The target is L antigen family member 3: MATGGDSNLEAGKLEFSLDVPFPSSHEALIALRSLSPDQEPRRGGISKQLSVSGSTLSVRWSADEARILRVSVSSFLDHLSLVIETMEMFGPSLLCDAAQVC

The starting binder is an antibody Fv: VH: EVQLVESGGGLVQPGGSLRLSCAASGFDFSLSNMNWVRQAPGKGLEWVGEIRSEVLNYTTHYAESVKGRFTISRDDSKNSLYLQMNSLKTEDTAVYYCARIIDPWYIIPDENSGIEPWGQGTTVTVSS VL: DIVMTQTPLSLSVTPGQPASISCKSSQSLQKFEDQPALNWVLQKPGQSPQRLIYEASKRDSGVPDRFSGSGSGTDFTLKISRVEAEDVGVYYCMQNYGDPTFGQGTKLEIK

In silico complex, binder last:
Amino acid sequence: MATGGDSNLEAGKLEFSLDVPFPSSHEALIALRSLSPDQEPRRGGISKQLSVSGSTLSVRWSADEARILRVSVSSFLDHLSLVIETMEMFGPSLLCDAAQVC
Amino acid sequence: EVQLVESGGGLVQPGGSLRLSCAASGFDFSLSNMNWVRQAPGKGLEWVGEIRSEVLNYTTHYAESVKGRFTISRDDSKNSLYLQMNSLKTEDTAVYYCARIIDPWYIIPDENSGIEPWGQGTTVTVSS
Amino acid sequence: DIVMTQTPLSLSVTPGQPASISCKSSQSLQKFEDQPALNWVLQKPGQSPQRLIYEASKRDSGVPDRFSGSGSGTDFTLKISRVEAEDVGVYYCMQNYGDPTFGQGTKLEIK
Repeated sequence: MATGGDSNLEAGKLEFSLDVPFPSSHEALIALRSLSPDQEPRRGGISKQLSVSGSTLSVRWSADEARILRVSVSSFLDHLSLVIETMEMFGPSLLCDAAQVC
Repeated sequence: EVQLVESGGGLVQPGGSLRLSCAASGFDFSLSNMNWVRQAPGKGLEWVGEIRSEVLNYTTHYAESVKGRFTISRDDSKNSLYLQMNSLKTEDTAVYYCARIIDPWYIIPDENSGIEPWGQGTTVTVSS
Repeated sequence: DIVMTQTPLSLSVTPGQPASISCKSSQSLQKFEDQPALNWVLQKPGQSPQRLIYEASKRDSGVPDRFSGSGSGTDFTLKISRVEAEDVGVYYCMQNYGDPTFGQGTKLEIK
């Protein structure tokens, strides 16, 4: 939650996080690869950090506005759903490139 | 033991080319984002460029001062990092270090996650 | 590029006395409230650089607790509570918010 007071003088960034468990660290790393953003420069007003610890993919957001946060989280969830569905239907190897992780 | 060892430095004329190598051991090189950093004589540290791990699609980024002239590559099967330097200028004279610098936006822990080793450096002199 | 500015560029300190080094960035380095992308790196004479502090205030393993980092946003400070002979070298702040850049360095000497 954003910290409050007089918002213009003490406004902080809004933060949100999500932990997604996978059956193995291998699958979590494949998900990280599939869900990583393009090489584009970071957009102003929002930051996203992806990390893998064990078999859990963790995502942390920081945003200036709730609208920007909601859009980014919604977009991530849409892509996550596709990744999970692909892994369940076709196995994690379909999401792999010629990568050492695979 | 975590170790980075650079090699390939030497004397070269302006306009020439040189290829540096960095051999890594003691940490998971294939999961690491690897960097080149240089230090001109009597000067501070200057980042040269980065090549990311395979998980991040081996993407590269370069300092503006070397873009178009330098190319970073890696061979994960040999735990080796490379810097191809072309069209060398006298201002490229420096000690070149390879280093692991952690990407704060994509965190993949391993046994030695959080450690940022630097090599001992290799000297490149560009002189007519 | 994110420009990093250090002050002072040189320090001469009597053993046992404190030292303080300032680093300012040309833009905010805040990733999250508690994780600025600011690091302190020491290069001892004749040696390769080594990281001391990450995320502005977190000490690497083996770094004595007389070293402390602080700051957020664009303003950061490295303090050494009691300088010892082994602390001699050049201290750099480095940001990894974007493509890494370094401050000019602060040379610490014992008087």

The site centres on a target strand running from Ser47 to Ser53. The third heavy-chain binding loop pairs with it through backbone hydrogen bonds to Leu50 and Val52, and reaches the adjacent target helix at Leu29 and Leu32. The first light-chain loop lies near target Glu15 and Arg60. Numbering is sequential along each chain and follows no antibody scheme. Every structure and binding effect here is computed rather than measured.

## Variant 1: heavy-chain 101, light-chain 31 and 33

For heavy-chain isoleucine 101 to leucine, with light-chain lysine 31 to isoleucine and glutamate 33 to proline, the model predicts improved binding.

Light-chain Glu33 makes a backbone hydrogen bond to target Glu15 but brings like charges together. Pro33 gives up both and rests against target Lys13. Light-chain Ile31 gains a backbone hydrogen bond to target Ser47, while heavy-chain 101 makes no steady contact either way. Relief of repulsion plausibly helps, though no mutation is isolated. This becomes the parent.

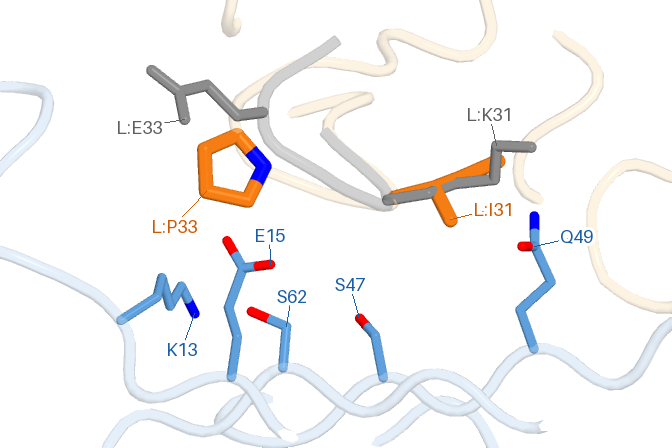
Light-chain glutamate 33 to proline and lysine 31 to isoleucine, old side chains gray and new orange, with target Lys13, Glu15 and Ser47 in blue. Throughout, dashed lines are the polar contacts of just the one model drawn; a bond that most other predictions lack is treated as absent in the text.

## Variant 2: heavy-chain 107 and 109

Heavy-chain isoleucine 107 to valine with proline 109 to valine gives a far better predicted binder.

Val107 keeps the isoleucine's contacts. Pro109 only leans on target Val52, whereas Val109 forms a backbone hydrogen bond with it and contacts target Ser53. Proline has no amide hydrogen, so replacing it probably lets the strand pairing extend, although either mutation could contribute. Both are carried forward.

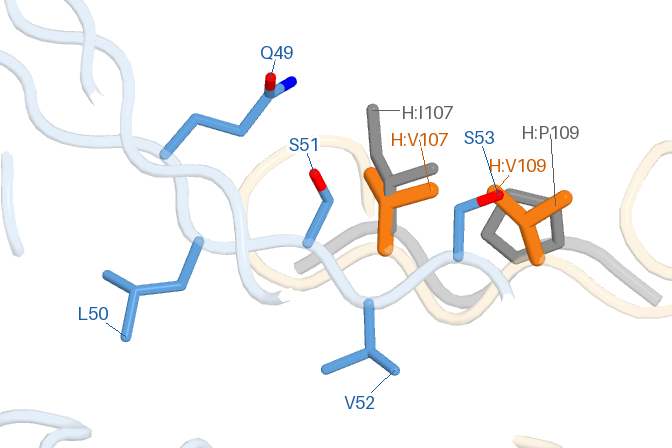
Heavy-chain isoleucine 107 and proline 109 to valine, beside target Gln49 through Ser53.

## Variant 3: heavy-chain 106 and 108, light-chain 32

With heavy-chain tyrosine 106 and isoleucine 108 both to methionine, and light-chain phenylalanine 32 to serine, the variant is predicted to bind far less strongly than the parent.

In the parent, Tyr106 contacts target Ser36 and Leu50, Ile108 meets the helix leucines, and Phe32 covers target Ser47, Gln49 and Arg60 through Ser62. The variant cannot be placed reliably, so loss of this packing is only an inference. The parent stays.

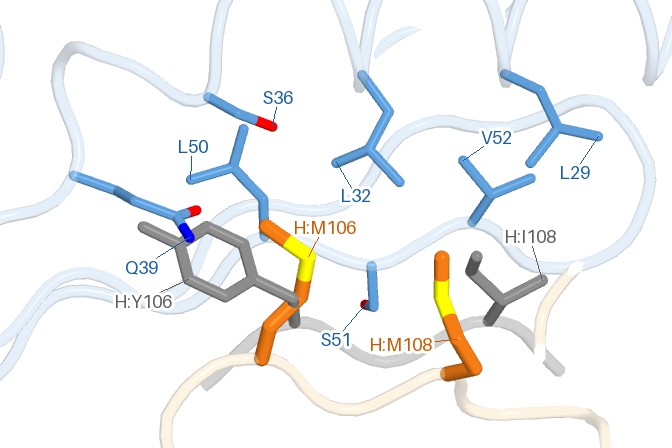
Heavy-chain tyrosine 106 and isoleucine 108 to methionine, with target Leu29, Leu32, Ser36 and Leu50.

## Variant 4: heavy-chain 106, light-chain 32

Consider heavy-chain tyrosine 106 to threonine with light-chain phenylalanine 32 to serine. Relative to the parent, predicted affinity is sharply lowered.

Again there is no dependable structure. Serine seems too small to replace the broad face of the phenylalanine ring, but its effect cannot be separated from the threonine's.

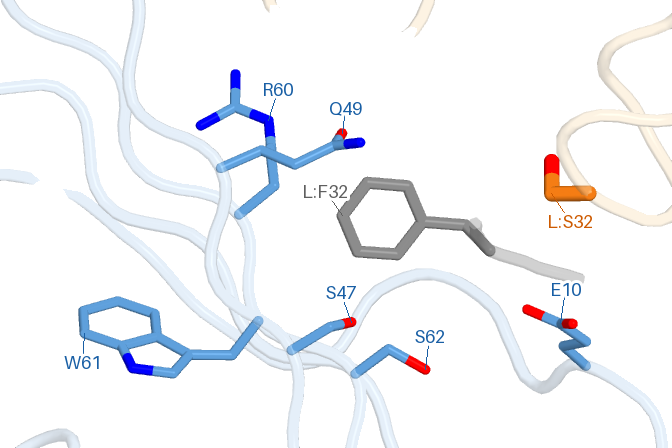
Light-chain phenylalanine 32 to serine, with target Gln49, Arg60, Trp61 and Ser62.

## Variant 5: heavy-chain 106 and 108

For heavy-chain tyrosine 106 to aspartate with isoleucine 108 to phenylalanine, computed affinity declines steeply.

The binding geometry is uncertain. A charge near target Leu50 could be costly to bury, and a rigid ring could crowd target Leu29 and Leu32, where the parent's isoleucine sits.

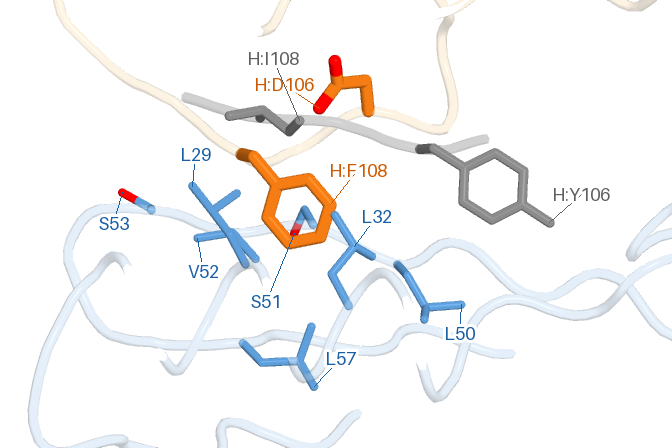
Heavy-chain tyrosine 106 to aspartate and isoleucine 108 to phenylalanine, laid onto the parent's pose near target Leu29, Leu32 and Leu50.

## Variant 6: heavy-chain 107

The predicted affinity conferred by heavy-chain valine 107 to histidine trails the parent's by a wide margin.

His107 keeps the backbone bonds to target Leu50 and Val52 and the contact with Ser51, but no longer packs against Gln49. Light-chain Gln35 picks up a hydrogen bond to that glutamine, apparently without compensating. This spot seems to suit a branched aliphatic side chain better than a polar ring.

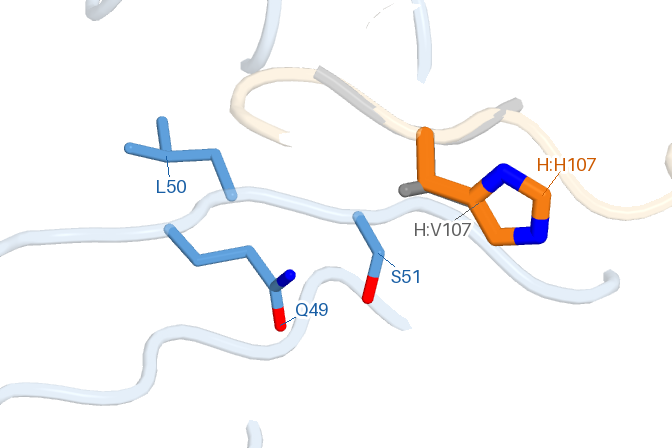
Heavy-chain valine 107 to histidine, with target Gln49, Leu50 and Ser51.

## Variant 7: heavy-chain 31 and 56

For heavy-chain leucine 31 to valine with leucine 56 to phenylalanine, the model predicts impaired binding.

Both are peripheral. Position 31 loses a glancing contact with target Leu29. Leu56 grazes target Ser36, and Phe56 adds only faint contact with Leu32 and Arg33 on the helix. These small differences do not clearly explain the decline.

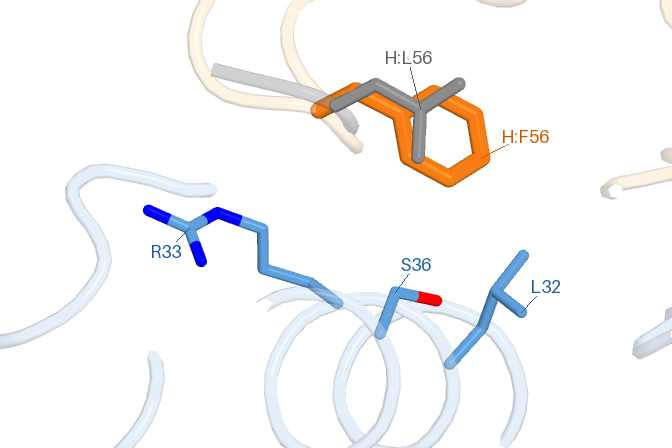
Heavy-chain leucine 56 to phenylalanine, with target Leu32, Arg33 and Ser36.

## Variant 8: heavy-chain 106, light-chain 34 and 97

Heavy-chain tyrosine 106 to arginine, with light-chain aspartate 34 to glutamate and tyrosine 97 to asparagine, gives a far worse predicted binder.

In the parent, Asp34 forms a salt bridge with target Arg60, and Tyr97 lies against target Arg42 with a backbone hydrogen bond to it. These contacts and the Tyr106 packing are all at risk, but without a trustworthy pose the cause stays open.

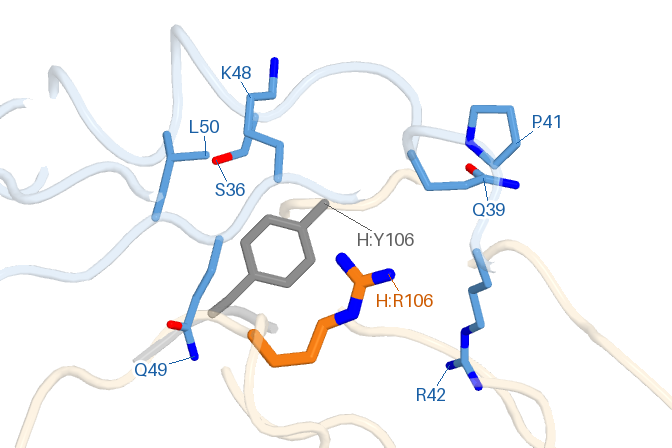
Heavy-chain tyrosine 106 to arginine, with target Ser36, Arg42 and Leu50.

## Variant 9: heavy-chain 105

With heavy-chain tryptophan 105 to glutamate, the variant is expected to bind much less strongly than the parent.

The indole spans target Pro41, Arg42 and Ser47. Glutamate keeps only the Arg42 contact, without a salt bridge, and the backbone bond to target Leu50. Heavy-chain Asn57 also loses its hydrogen bond to target Arg33. Broad surface coverage appears to matter more here than complementary charge.

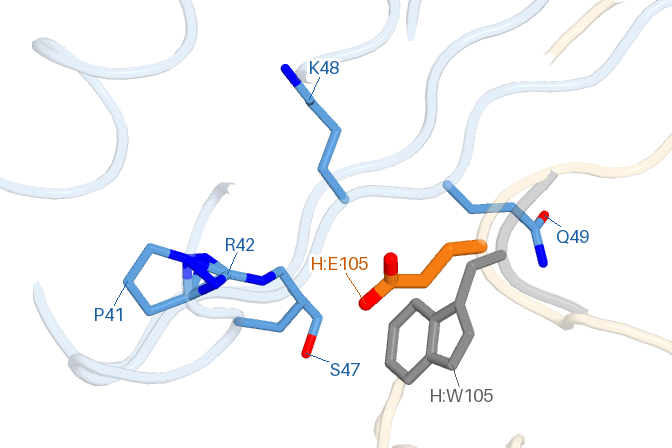
Heavy-chain tryptophan 105 to glutamate, with target Pro41, Arg42 and Ser47.

## Variant 10: heavy-chain 106

Consider heavy-chain tyrosine 106 to isoleucine. Relative to the parent, predicted affinity is raised.

The side chain trades target Ser36 and Leu50 for Leu32, plausibly a better hydrophobic match. Tyrosine is therefore dispensable, something the earlier replacements obscure because each comes with other mutations. This is the new parent.

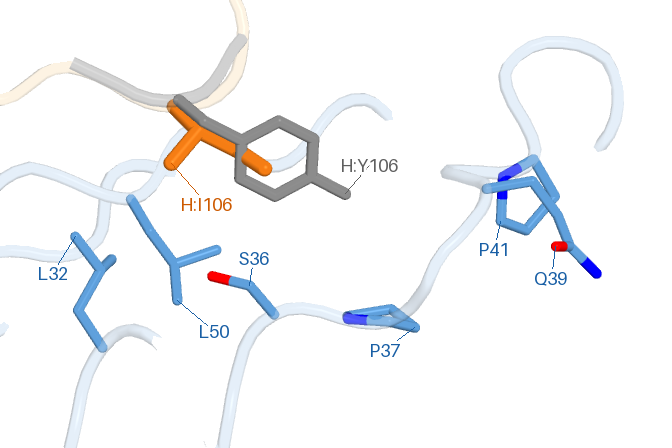
Heavy-chain tyrosine 106 to isoleucine, with target Leu32, Ser36 and Leu50.

## Variant 11: heavy-chain 104, 105 and 109

For heavy-chain proline 104 to glutamate, tryptophan 105 to tyrosine and valine 109 to aspartate, modelled affinity falls greatly.

The backbone bonds survive, Tyr105 contacts target Pro41 as well as Arg42, and Asp109 adds a hydrogen bond to target Ser53, but the pose shifts. The contacts alone do not explain the loss. Desolvating the carboxylates or giving up proline's rigidity may contribute.

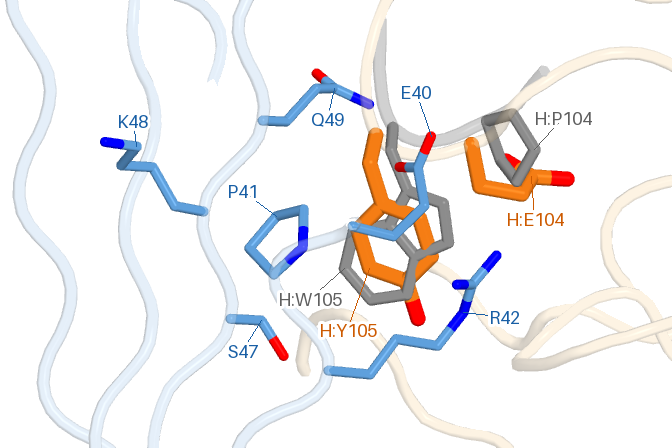
Heavy-chain tryptophan 105 to tyrosine and proline 104 to glutamate, with target Pro41, Arg42 and Gln49.

## Variant 12: heavy-chain 107, light-chain 97

The computed affinity conferred by heavy-chain valine 107 to histidine with light-chain tyrosine 97 to aspartate falls far short of the parent's.

Asp97 forms a salt bridge with target Arg42, which Tyr97 only brushes in this parent. However, the pose moves, and His107 loses packing with target Gln49 and Ser51 while keeping its backbone bonds. Given variant 6, histidine is the likelier cause.

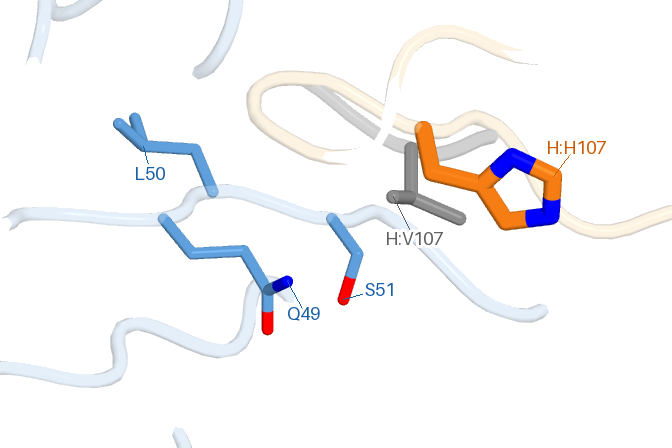
Heavy-chain valine 107 to histidine, beside target Gln49 through Ser51.

## Variant 13: heavy-chain 57, light-chain 33

For heavy-chain asparagine 57 to aspartate with light-chain proline 33 to glycine, the model predicts weaker binding.

Position 57 loses its contact with target Val101. Pro33 sits against target Leu9 and Lys13, whereas glycine merely skims Glu10 and Glu15 and may loosen its own loop. Either loss could account for the result.

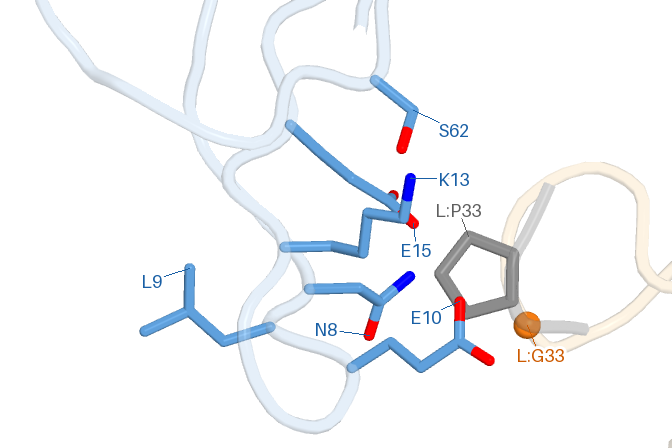
Light-chain proline 33 to glycine, with target Leu9, Glu10, Lys13 and Glu15.

## Variant 14: heavy-chain 54, light-chain 34 and 97

Heavy-chain glutamate 54 to methionine, with light-chain aspartate 34 to asparagine and tyrosine 97 to glutamate, gives a worse predicted binder.

Met54 makes less contact with target Val101, neutral Asn34 loses the salt bridge to target Arg60, and Glu97 has no steady partner. Light-chain Phe32 also loses touch with target Ser47. The cost may be shared among these changes.

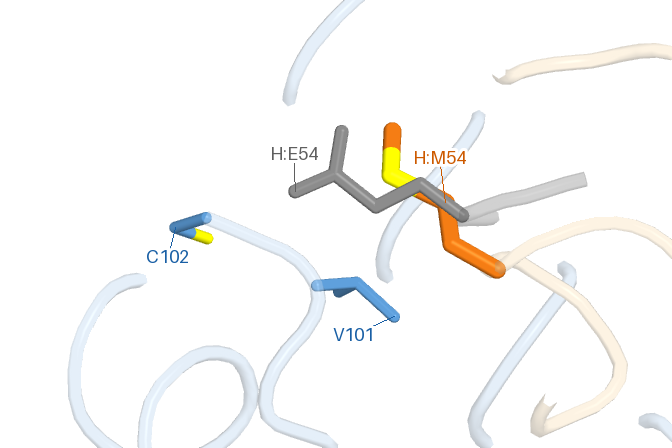
Heavy-chain glutamate 54 to methionine, with target Val101 and Cys102.

## What the target wants

Variant 10 is the best design, with a confidently modelled interface and far better predicted binding than the start. It carries heavy-chain Leu101, Ile106, Val107 and Val109, and light-chain Ile31 and Pro33.

Its sequence is: VH: EVQLVESGGGLVQPGGSLRLSCAASGFDFSLSNMNWVRQAPGKGLEWVGEIRSEVLNYTTHYAESVKGRFTISRDDSKNSLYLQMNSLKTEDTAVYYCARLIDPWIVIVDENSGIEPWGQGTTVTVSS VL: DIVMTQTPLSLSVTPGQPASISCKSSQSLQIFPDQPALNWVLQKPGQSPQRLIYEASKRDSGVPDRFSGSGSGTDFTLKISRVEAEDVGVYYCMQNYGDPTFGQGTKLEIK

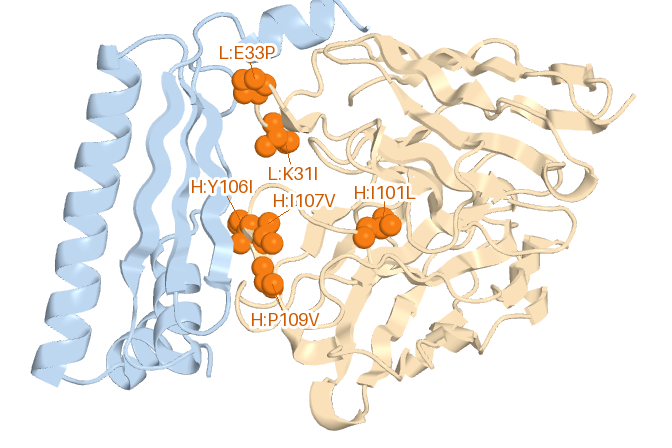
The final complex, target pale blue and binder pale orange, with side chains that differ from the start as orange spheres.

The predictions favor a heavy-chain loop whose backbone at 105, 107 and 109 pairs with target Leu50 and Val52. Its preferred side chains are hydrophobic: tryptophan at 105 against target Arg42, isoleucines at 106 and 108 against the helix leucines, and valines at 107 and 109 along the strand.

On the light chain, where the evidence comes only from combined mutations, they favor an aromatic ring at 32, proline at 33 and aspartate at 34 opposite target Arg60.

The clearest things to avoid are glutamate at heavy-chain 105 and histidine at 107. More tentatively, the predictions disfavor other charges in that loop, proline at heavy-chain 109 and an acid beside target Glu15.